# Recognition of NrdH-redoxin by a helical minibinder

The surface that the binder covered on NrdH-redoxin, a small redox protein from Bacillaceae, had three neighbouring parts. A helix displayed methionine and phenylalanine side chains among charged residues, the loop after it presented an aspartate and another phenylalanine, and a more polar stretch lay beside the prolines of the Cys-Pro-Pro-Cys motif.

Target sequence: MKIELFTQDGCPPCEFLKNYLKEMNASYIEYNVSKDETAKKRMMFELDSFSTPTLIIDDEIIRGVQMEQIDAALQKR

The starting design was a helical minibinder of 93 residues: MKLIKAVIKTFKKNIKELKKALKKLKGKKKKKKKILKKIIKHYEHQEKILVNYEKKLKRKGKKELSEEDKEFIINQKNTQLDVDDVIDLLLKQ

The predicted pose of the binder on its target:
Amino acid sequence: MKIELFTQDGCPPCEFLKNYLKEMNASYIEYNVSKDETAKKRMMFELDSFSTPTLIIDDEIIRGVQMEQIDAALQKR
Amino acid sequence: MKLIKAVIKTFKKNIKELKKALKKLKGKKKKKKKILKKIIKHYEHQEKILVNYEKKLKRKGKKELSEEDKEFIINQKNTQLDVDDVIDLLLKQ
């Protein structure tokens, strides 16, 4: 299972998802779009996502803190 | 109630700046115009969520915002990408 999380500086919902994924022992790759312009371009132009957090679990794009969708995707592990 | 009105005002200002940037894009940048329109539509949707949330609070007769209300309102603002960065990225590319 591949998990990618797009964050930015000053984003409490992003910090919540990082802590949640750690508690669920789910390894993830973090892209901080405040520091990574390539990640910002990918999020905007490829994922059509214009706010953080944005989460990709395998190939499913989850925009925002959508816990039911996140939990369902994590249960496929 | 002053917090939610201030956040809504910030959304309105940011949307106005994005619309100004849309007018500055030249005709051959059709792809960038499409993306900018999607961003504006997304932020207008977030503003509508906040306006509806304010109406809900007024219907319940709430005089003070709970900590959960404040967190929800502030998080709507804090999930937004930096509008100046977005405009810079679209106009310089």

All structures and outcomes were computed rather than measured, each change in binding reflecting how a model judged that variant's predicted interface. A script chose the mutations, always in the binder. Each candidate was made from the best design so far, called the reference, and compared with it.

## The target's helix and the Phe50 loop

The first candidate carried Leu89Tyr, in the binder's fourth helix, where leucine lay against the target's Glu37, Lys41, Met44 and Phe45. The mutation was predicted to impair binding and was not kept. The complex could not be modelled reliably, so the new contacts were unknown. A long, rigid ring may have been hard to fit against this helical face.

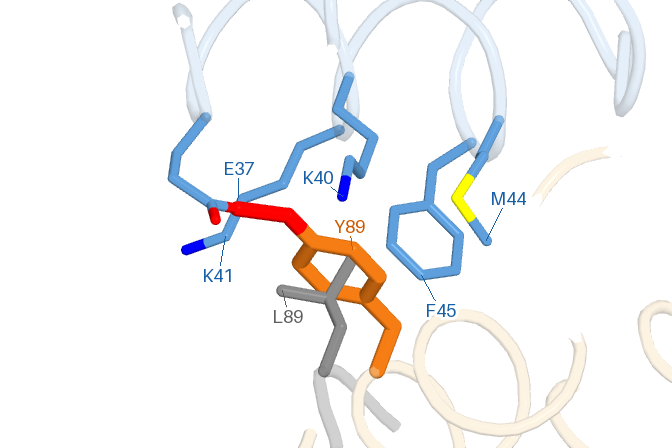
Leu89Tyr, with the old side chain in gray, the new one in orange and target residues Glu37, Lys40, Lys41, Met44 and Phe45 in blue. Only one of the repeated predictions is pictured each time, with dashes for its possible hydrogen bonds; some don't hold up in repeat predictions, and the text doesn't count them.

In the binder's second helix, Lys38Trp replaced a lysine that formed a salt bridge with the target's Asp48 and leaned on its Phe50. Predicted affinity decreased, and the starting design remained the reference. No dependable binding arrangement emerged. Lysine offers both a charged tip and a hydrocarbon stem, and tryptophan's inability to pair with the aspartate was one plausible cost.

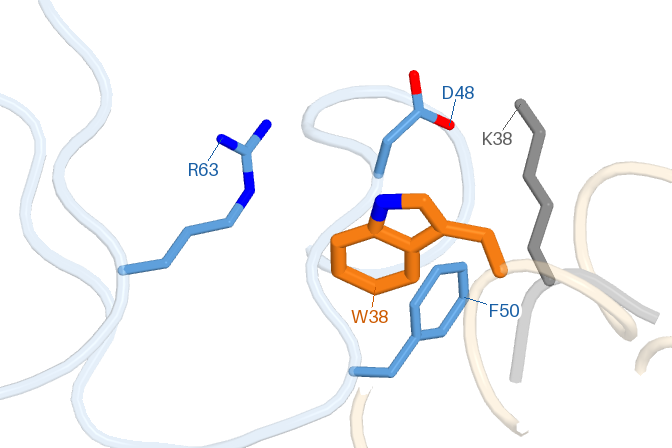
Lys38Trp beside the target's Asp48, Phe50 and Arg63.

Ile39Ala shortened the adjacent binder residue, which also rested on the target's Phe50. This candidate was predicted to bind much more tightly and became the reference. Alanine still touched Phe50, while the binder's Tyr43 exchanged a hydrogen bond to that residue's backbone for packing against it. Binder Lys38 gained packing with target Asp48, and binder Thr79 shifted its packing from target Thr52 to Pro13. These scattered adjustments suggested that removing bulk let the binder settle more comfortably around the phenylalanine.

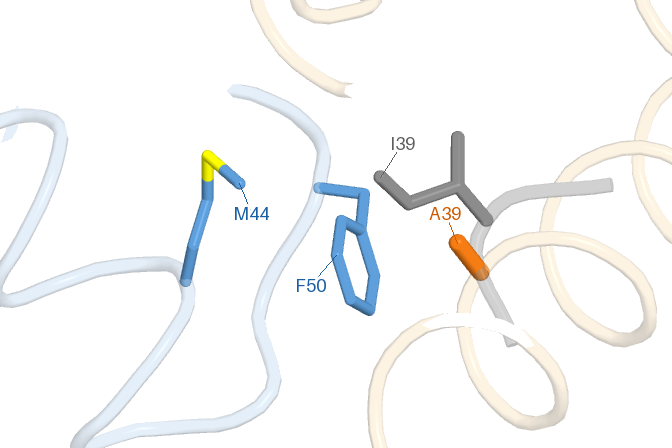
Ile39Ala with the target's Met44 and Phe50.

## The backbone contacts at the target's Gln8 and Thr52

Ala39Leu was combined with Thr79Leu. The alanine touched the target's Phe50, while the threonine, at the end of the binder's third helix, lay against target Pro13 and used its backbone to hydrogen-bond with target Gln8 and Thr52. Predicted affinity fell sharply, and both mutations were dropped. The binder's placement became uncertain. Renewed crowding at position 39 was a reasonable explanation, but its share could not be separated from that of position 79.

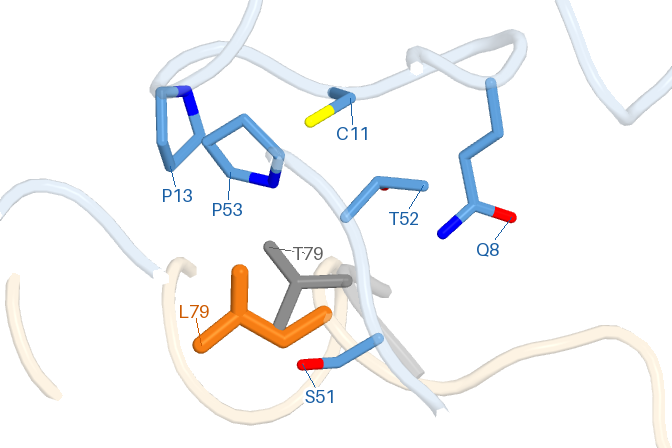
Thr79Leu among the target's Gln8, Cys11, Pro13 and Thr52.

Another candidate paired Thr79Trp with Leu89Phe, altering the same threonine and a leucine that now contacted the target's Glu37, Lys40, Lys41 and Met44. The pair was predicted to be strongly deleterious and was discarded. Again there was no trustworthy model of the complex. Tryptophan might have obstructed the backbone hydrogen bonds, and phenylalanine might have shared tyrosine's difficulty at position 89.

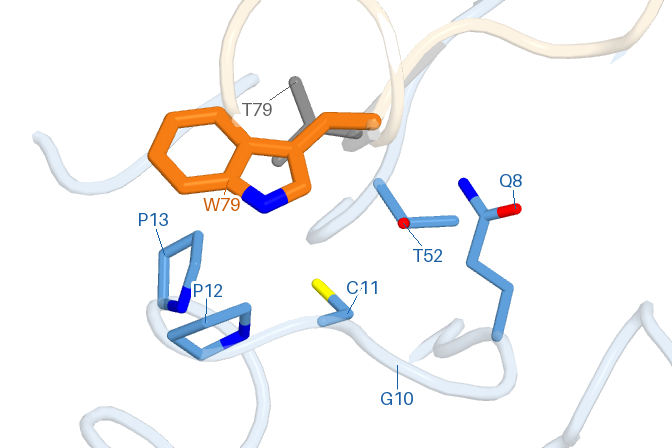
Thr79Trp with the target's Gln8, Pro12, Pro13 and Thr52.

## The patch around the target's Met44 and Phe45

Leu89Ile changed only the branching of the side chain facing the target's Glu37, Lys40, Lys41 and Met44. It was predicted to improve binding and joined Ala39 in the reference. Isoleucine kept the contacts with the lysines and methionine, but touched target Phe45 in place of Glu37. Its shape probably directed the same amount of hydrocarbon toward a less polar part of the helix.

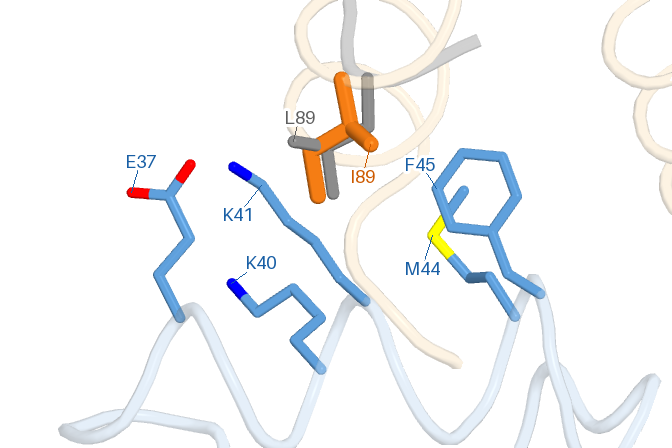
Leu89Ile against the target's Glu37, Lys40, Lys41, Met44 and Phe45.

Ile35Val and Gln76Ile were introduced together. Ile35, in the binder's second helix, met the target's Phe45 and Phe50, whereas Gln76, in the third, had no persistent partner on the target. Predicted affinity increased, and both mutations were carried forward. Valine retained the phenylalanines and added target Met44, the binder's Lys31 came to rest on Phe45, and Ile76 still made no steady contact. A closer fit around the smaller valine seemed likely, although an indirect contribution from position 76 could not be excluded.

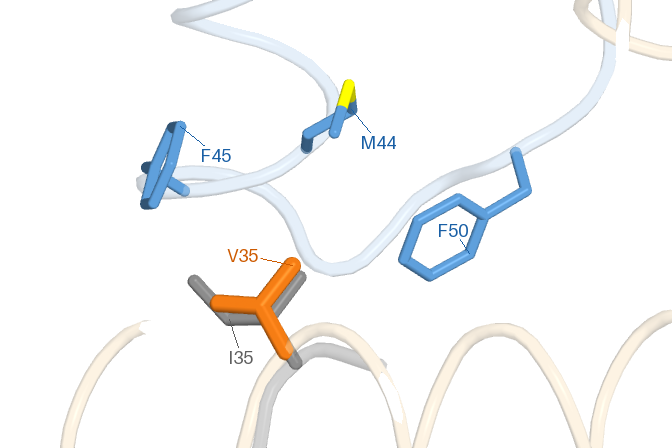
Ile35Val facing the target's Met44, Phe45 and Phe50.

## The edges near the target's Asp48 and Pro13

Lys34Arg altered a residue of the second helix that had no lasting contact with the target. The mutation was predicted to be neutral, and the reference stood. Arginine nevertheless formed a salt bridge with the target's Asp48 and a hydrogen bond to the backbone of its Phe45. Such peripheral bonds may only have repaid the cost of displacing water and ordering a flexible side chain.

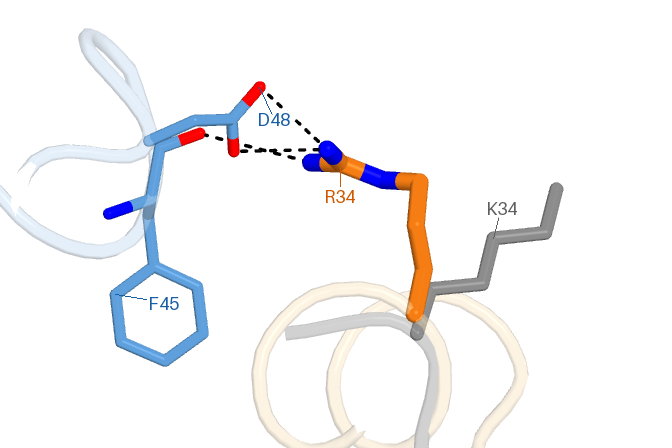
Lys34Arg near the target's Phe45 and Asp48.

Thr79Ser removed a methyl group from the residue that touched the target's Pro13 and bonded through its backbone to Gln8 and Thr52. Predicted affinity was essentially unchanged, so threonine stayed. Serine preserved the backbone bonds, lost the proline contact and added a side-chain hydrogen bond to the backbone of Thr52. The gain and the loss may have cancelled.

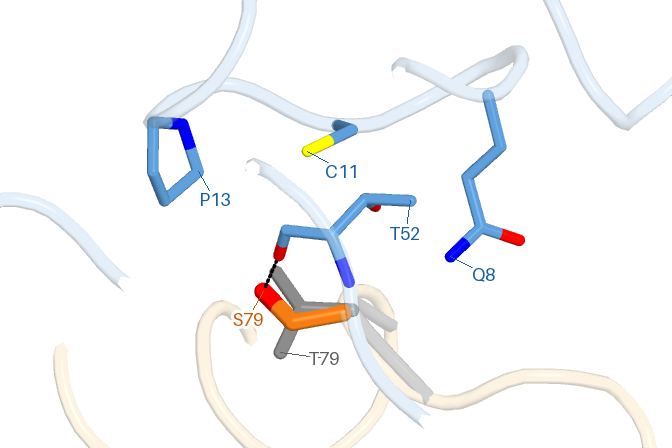
Thr79Ser with the target's Gln8, Cys11, Pro13 and Thr52.

Lys34Arg was next paired with Asn75Asp, combining the unengaged lysine position with a third-helix asparagine that lay on the target's Pro13. The candidate was predicted to bind about as well as the reference and was set aside. Arginine again paired with target Asp48, and aspartate kept the proline contact. As before, the additional salt bridge appeared to be worth little.

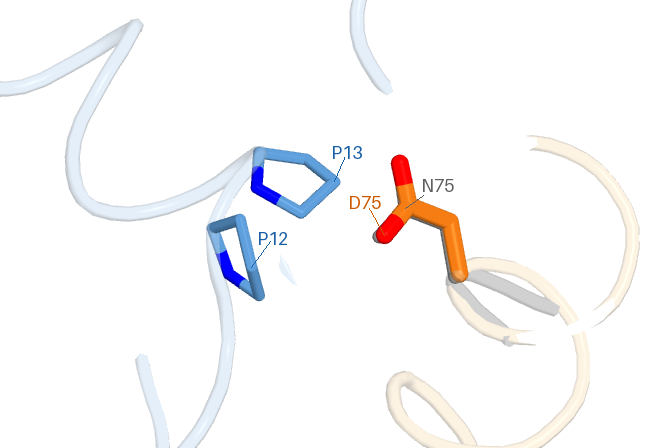
Asn75Asp beside the target's Pro12 and Pro13.

## The binder's loop and the target's Phe50

Lys31Val accompanied Leu81Phe. Lys31 touched the target's Phe45, while Leu81, in the loop between the binder's third and fourth helices, nestled among target Lys40, Met43, Met44 and Phe50 and shared a backbone hydrogen bond with Phe50. The combination was predicted to bind more weakly and was rejected. Both new residues kept those contacts, and phenylalanine also reached target Ser51. However, binder Tyr43 lost its packing against Phe50, and binder Gln80 lost its hydrogen bond to target Gln8. The ring may have displaced its neighbours, though the valine could also have contributed.

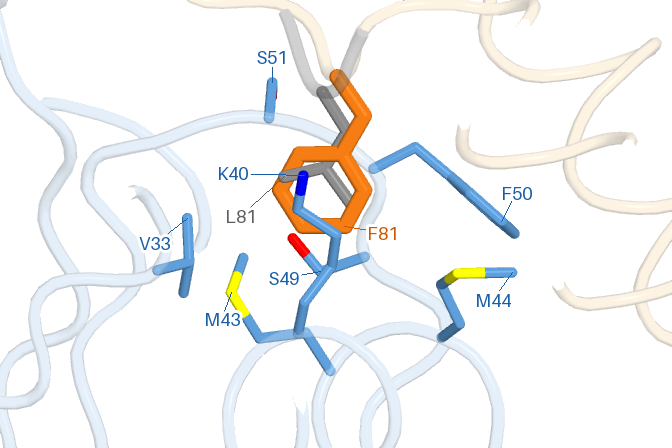
Leu81Phe amid the target's Lys40, Met43, Met44, Phe50 and Ser51.

Ala39Tyr and Gln80Trp replaced the alanine on the target's Phe50 and the loop glutamine whose backbone bonded to target Gln8. Together they were predicted to impair binding severely, and neither was retained. Both rings contacted Phe50, and tryptophan also met target Ser51, but the Gln8 bond disappeared, as did the packing of binder Tyr43 against Phe50. The same contacts had been lost in the preceding candidate, suggesting that added bulk here disturbed an existing fit.

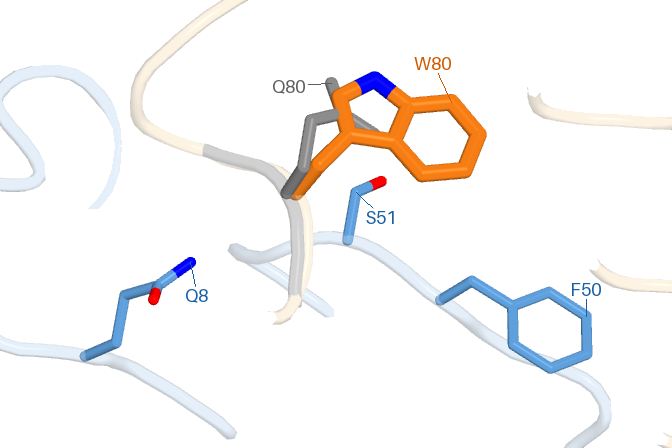
Gln80Trp with the target's Gln8, Phe50 and Ser51.

## The target's Phe45 and its charged surroundings

Lys31Arg exchanged one long, positive side chain for another where the second helix met the target's Phe45. Predicted affinity hardly moved, and lysine was retained. Arginine rested on the same residue, presumably because either side chain could supply a similar packing surface.

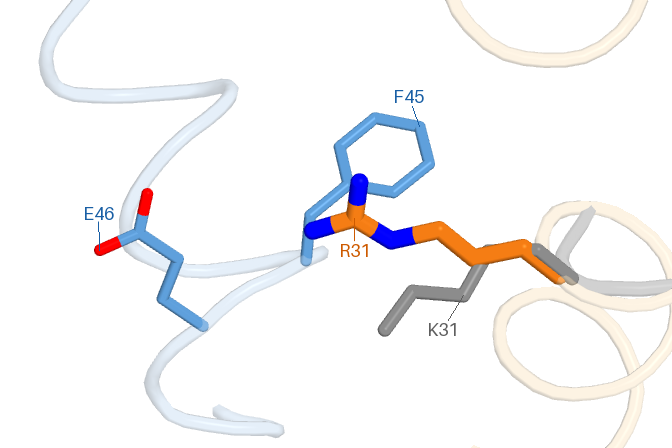
Lys31Arg next to the target's Phe45 and Glu46.

Ile89Lys and Leu90Ser changed adjacent residues of the fourth helix. Both had covered the target's Met44 and Phe45, with isoleucine also touching its Lys40 and Lys41. Predicted affinity decreased greatly, leaving the reference in place. The new lysine made a salt bridge with target Glu37 and kept much of the packing, but serine only grazed Met44 and Phe45. Binder Val35 lost target Met44 and binder Leu81 lost target Lys40, although binder Val86 gained target Phe50. The charge pair apparently could not offset poorer hydrophobic coverage, but neither mutation was tested alone.

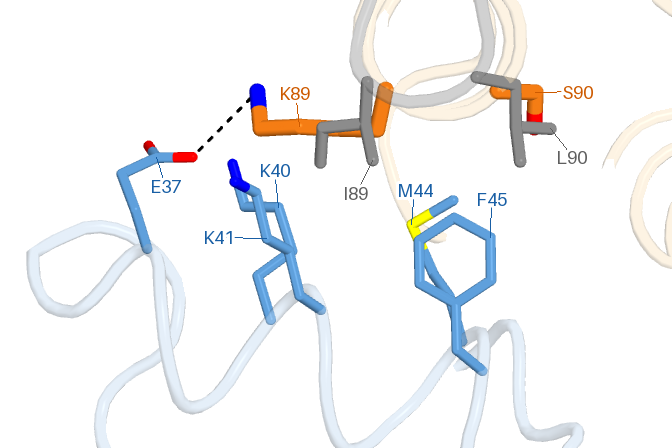
Ile89Lys and Leu90Ser opposite the target's Glu37, Lys40, Lys41, Met44 and Phe45.

## The rim of the interface

Asn75Asp was then examined by itself, at the binder position lying on the target's Pro13. It was predicted to have no appreciable effect on binding and was not adopted. Aspartate made the same contact, which suggested that its similar shape mattered more than its charge beside the uncharged proline.

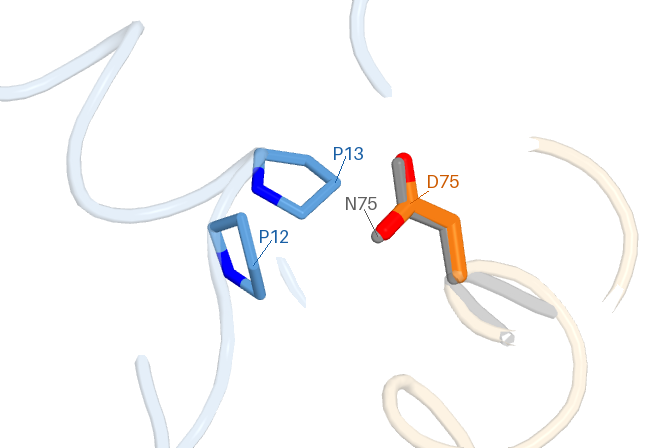
Asn75Asp with the target's Pro12 and Pro13.

Lys13His, at a first-helix position without regular target contact, was combined with Thr79Ser, at the threonine engaging the target's Gln8, Pro13 and Thr52. The pair was predicted to be neutral, and the reference was unchanged. Histidine found no steady partner, while serine again traded the proline contact for a hydrogen bond to the Thr52 backbone, seemingly an even exchange.

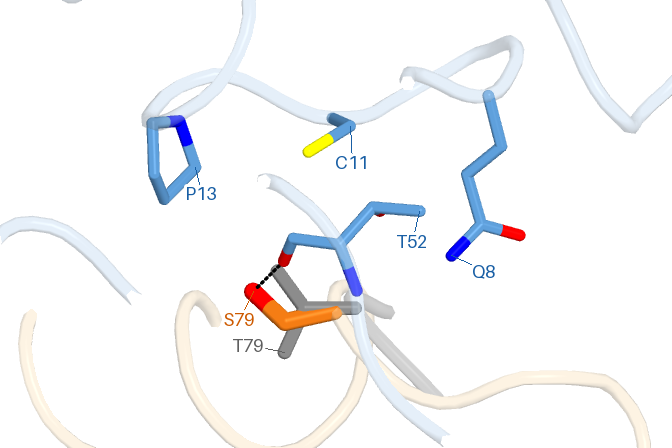
Thr79Ser beside the target's Gln8, Cys11, Pro13 and Thr52.

Lys16Arg and Lys31Arg replaced, respectively, a first-helix lysine with no stable target contact and the lysine on the target's Phe45. Predicted binding stayed about level, and neither was carried forward. Arg16 remained unengaged, whereas Arg31 lay on Phe45 and hydrogen-bonded to its backbone. That bond had been absent with Lys31Arg alone and was probably marginal.

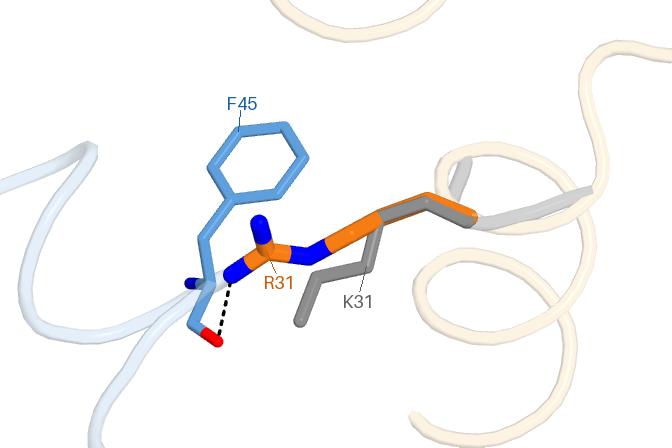
Lys31Arg against the target's Phe45.

## The target's aromatic patch and proline pair

Val35Met lengthened the binder side chain seated among the target's Met44, Phe45 and Phe50. The mutation was predicted to be deleterious, so valine stayed. Methionine touched the same residues, but binder Lys31 lost Phe45 while binder Val86 gained Phe50. The longer chain may have nudged the helices out of their preferred position, consistent with the earlier hint that this site suited a compact residue.

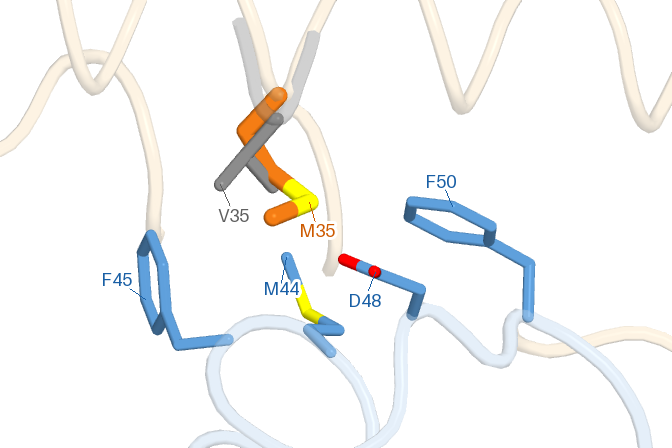
Val35Met with the target's Met44, Phe45, Asp48 and Phe50.

Asn78Lys was paired with Thr79Ser at the end of the third helix. In the reference, the asparagine only brushed the target's Gln8 and Gly10, while the threonine engaged its Gln8, Pro13 and Thr52. This candidate was predicted to bind more tightly and became the reference. Lysine lay against target Pro12, serine kept the backbone bonds and added its own to Thr52, and binder Leu81 lost contact with target Met44. Because Thr79Ser alone had been neutral, the gain pointed to the lysine, by itself or in concert with serine. Its hydrocarbon stem may have suited the proline ring.

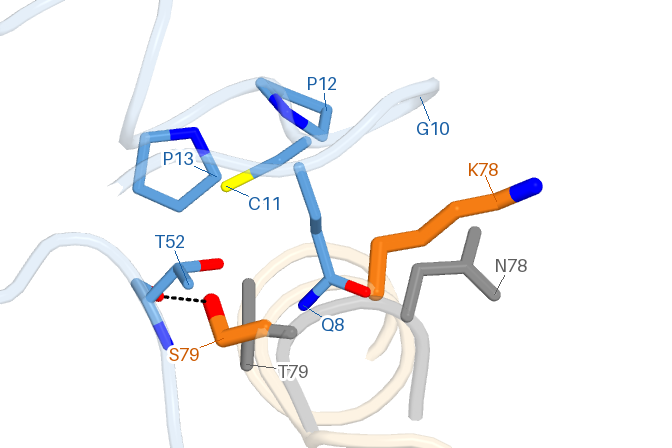
Asn78Lys and Thr79Ser with the target's Gln8, Gly10, Pro12, Pro13 and Thr52.

## The interface as a whole

That candidate was the best overall and was predicted, with a confidently modelled interface, to bind far more tightly than the starting design.

Its sequence was: MKLIKAVIKTFKKNIKELKKALKKLKGKKKKKKKVLKKAIKHYEHQEKILVNYEKKLKRKGKKELSEEDKEFIINIKKSQLDVDDVIDILLKQ

It carried Ile35Val, Ile39Ala, Gln76Ile, Asn78Lys, Thr79Ser and Leu89Ile.

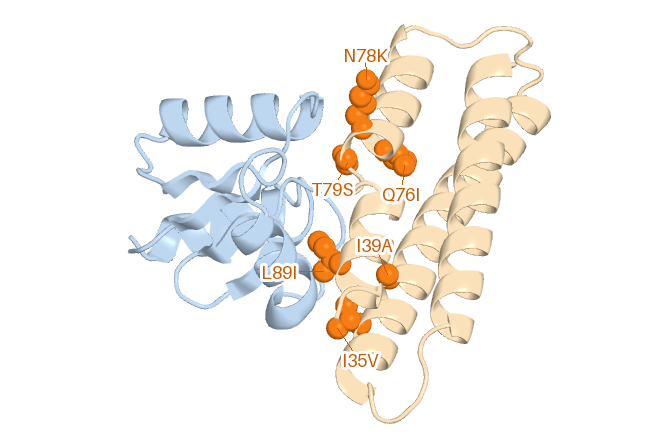
The final complex, with the target in pale blue, the binder in pale orange and the side chains that differ from the start as orange spheres.

The predictions favored compact, nonpolar side chains over the target's Met44, Phe45 and Phe50. In the binder, that meant alanine at 39 above all, isoleucine at 89 and probably valine at 35, supported by Leu81, Val86 and Leu90, with His42 and Tyr43 also resting on the target's Phe50. Salt bridges from binder Lys38 to target Asp48 and from binder Asp85 to target Lys40 flanked this patch, although Asp85 was never varied. Near the target's prolines, the predictions favored serine or threonine at binder position 79, intact backbone hydrogen bonds from positions 79 and 80, and lysine at 78 alongside the serine.

They disfavored tryptophan at 38, methionine at 35 and tyrosine at 89, as well as combinations that enlarged positions 39, 79, 80 or 81 or made 89 and 90 polar. Extra salt bridges and hydrogen bonds at the rim left predicted affinity much as it was. On this surface, the predictions rewarded a close, uncrowded hydrophobic fit that preserved the backbone hydrogen bonds.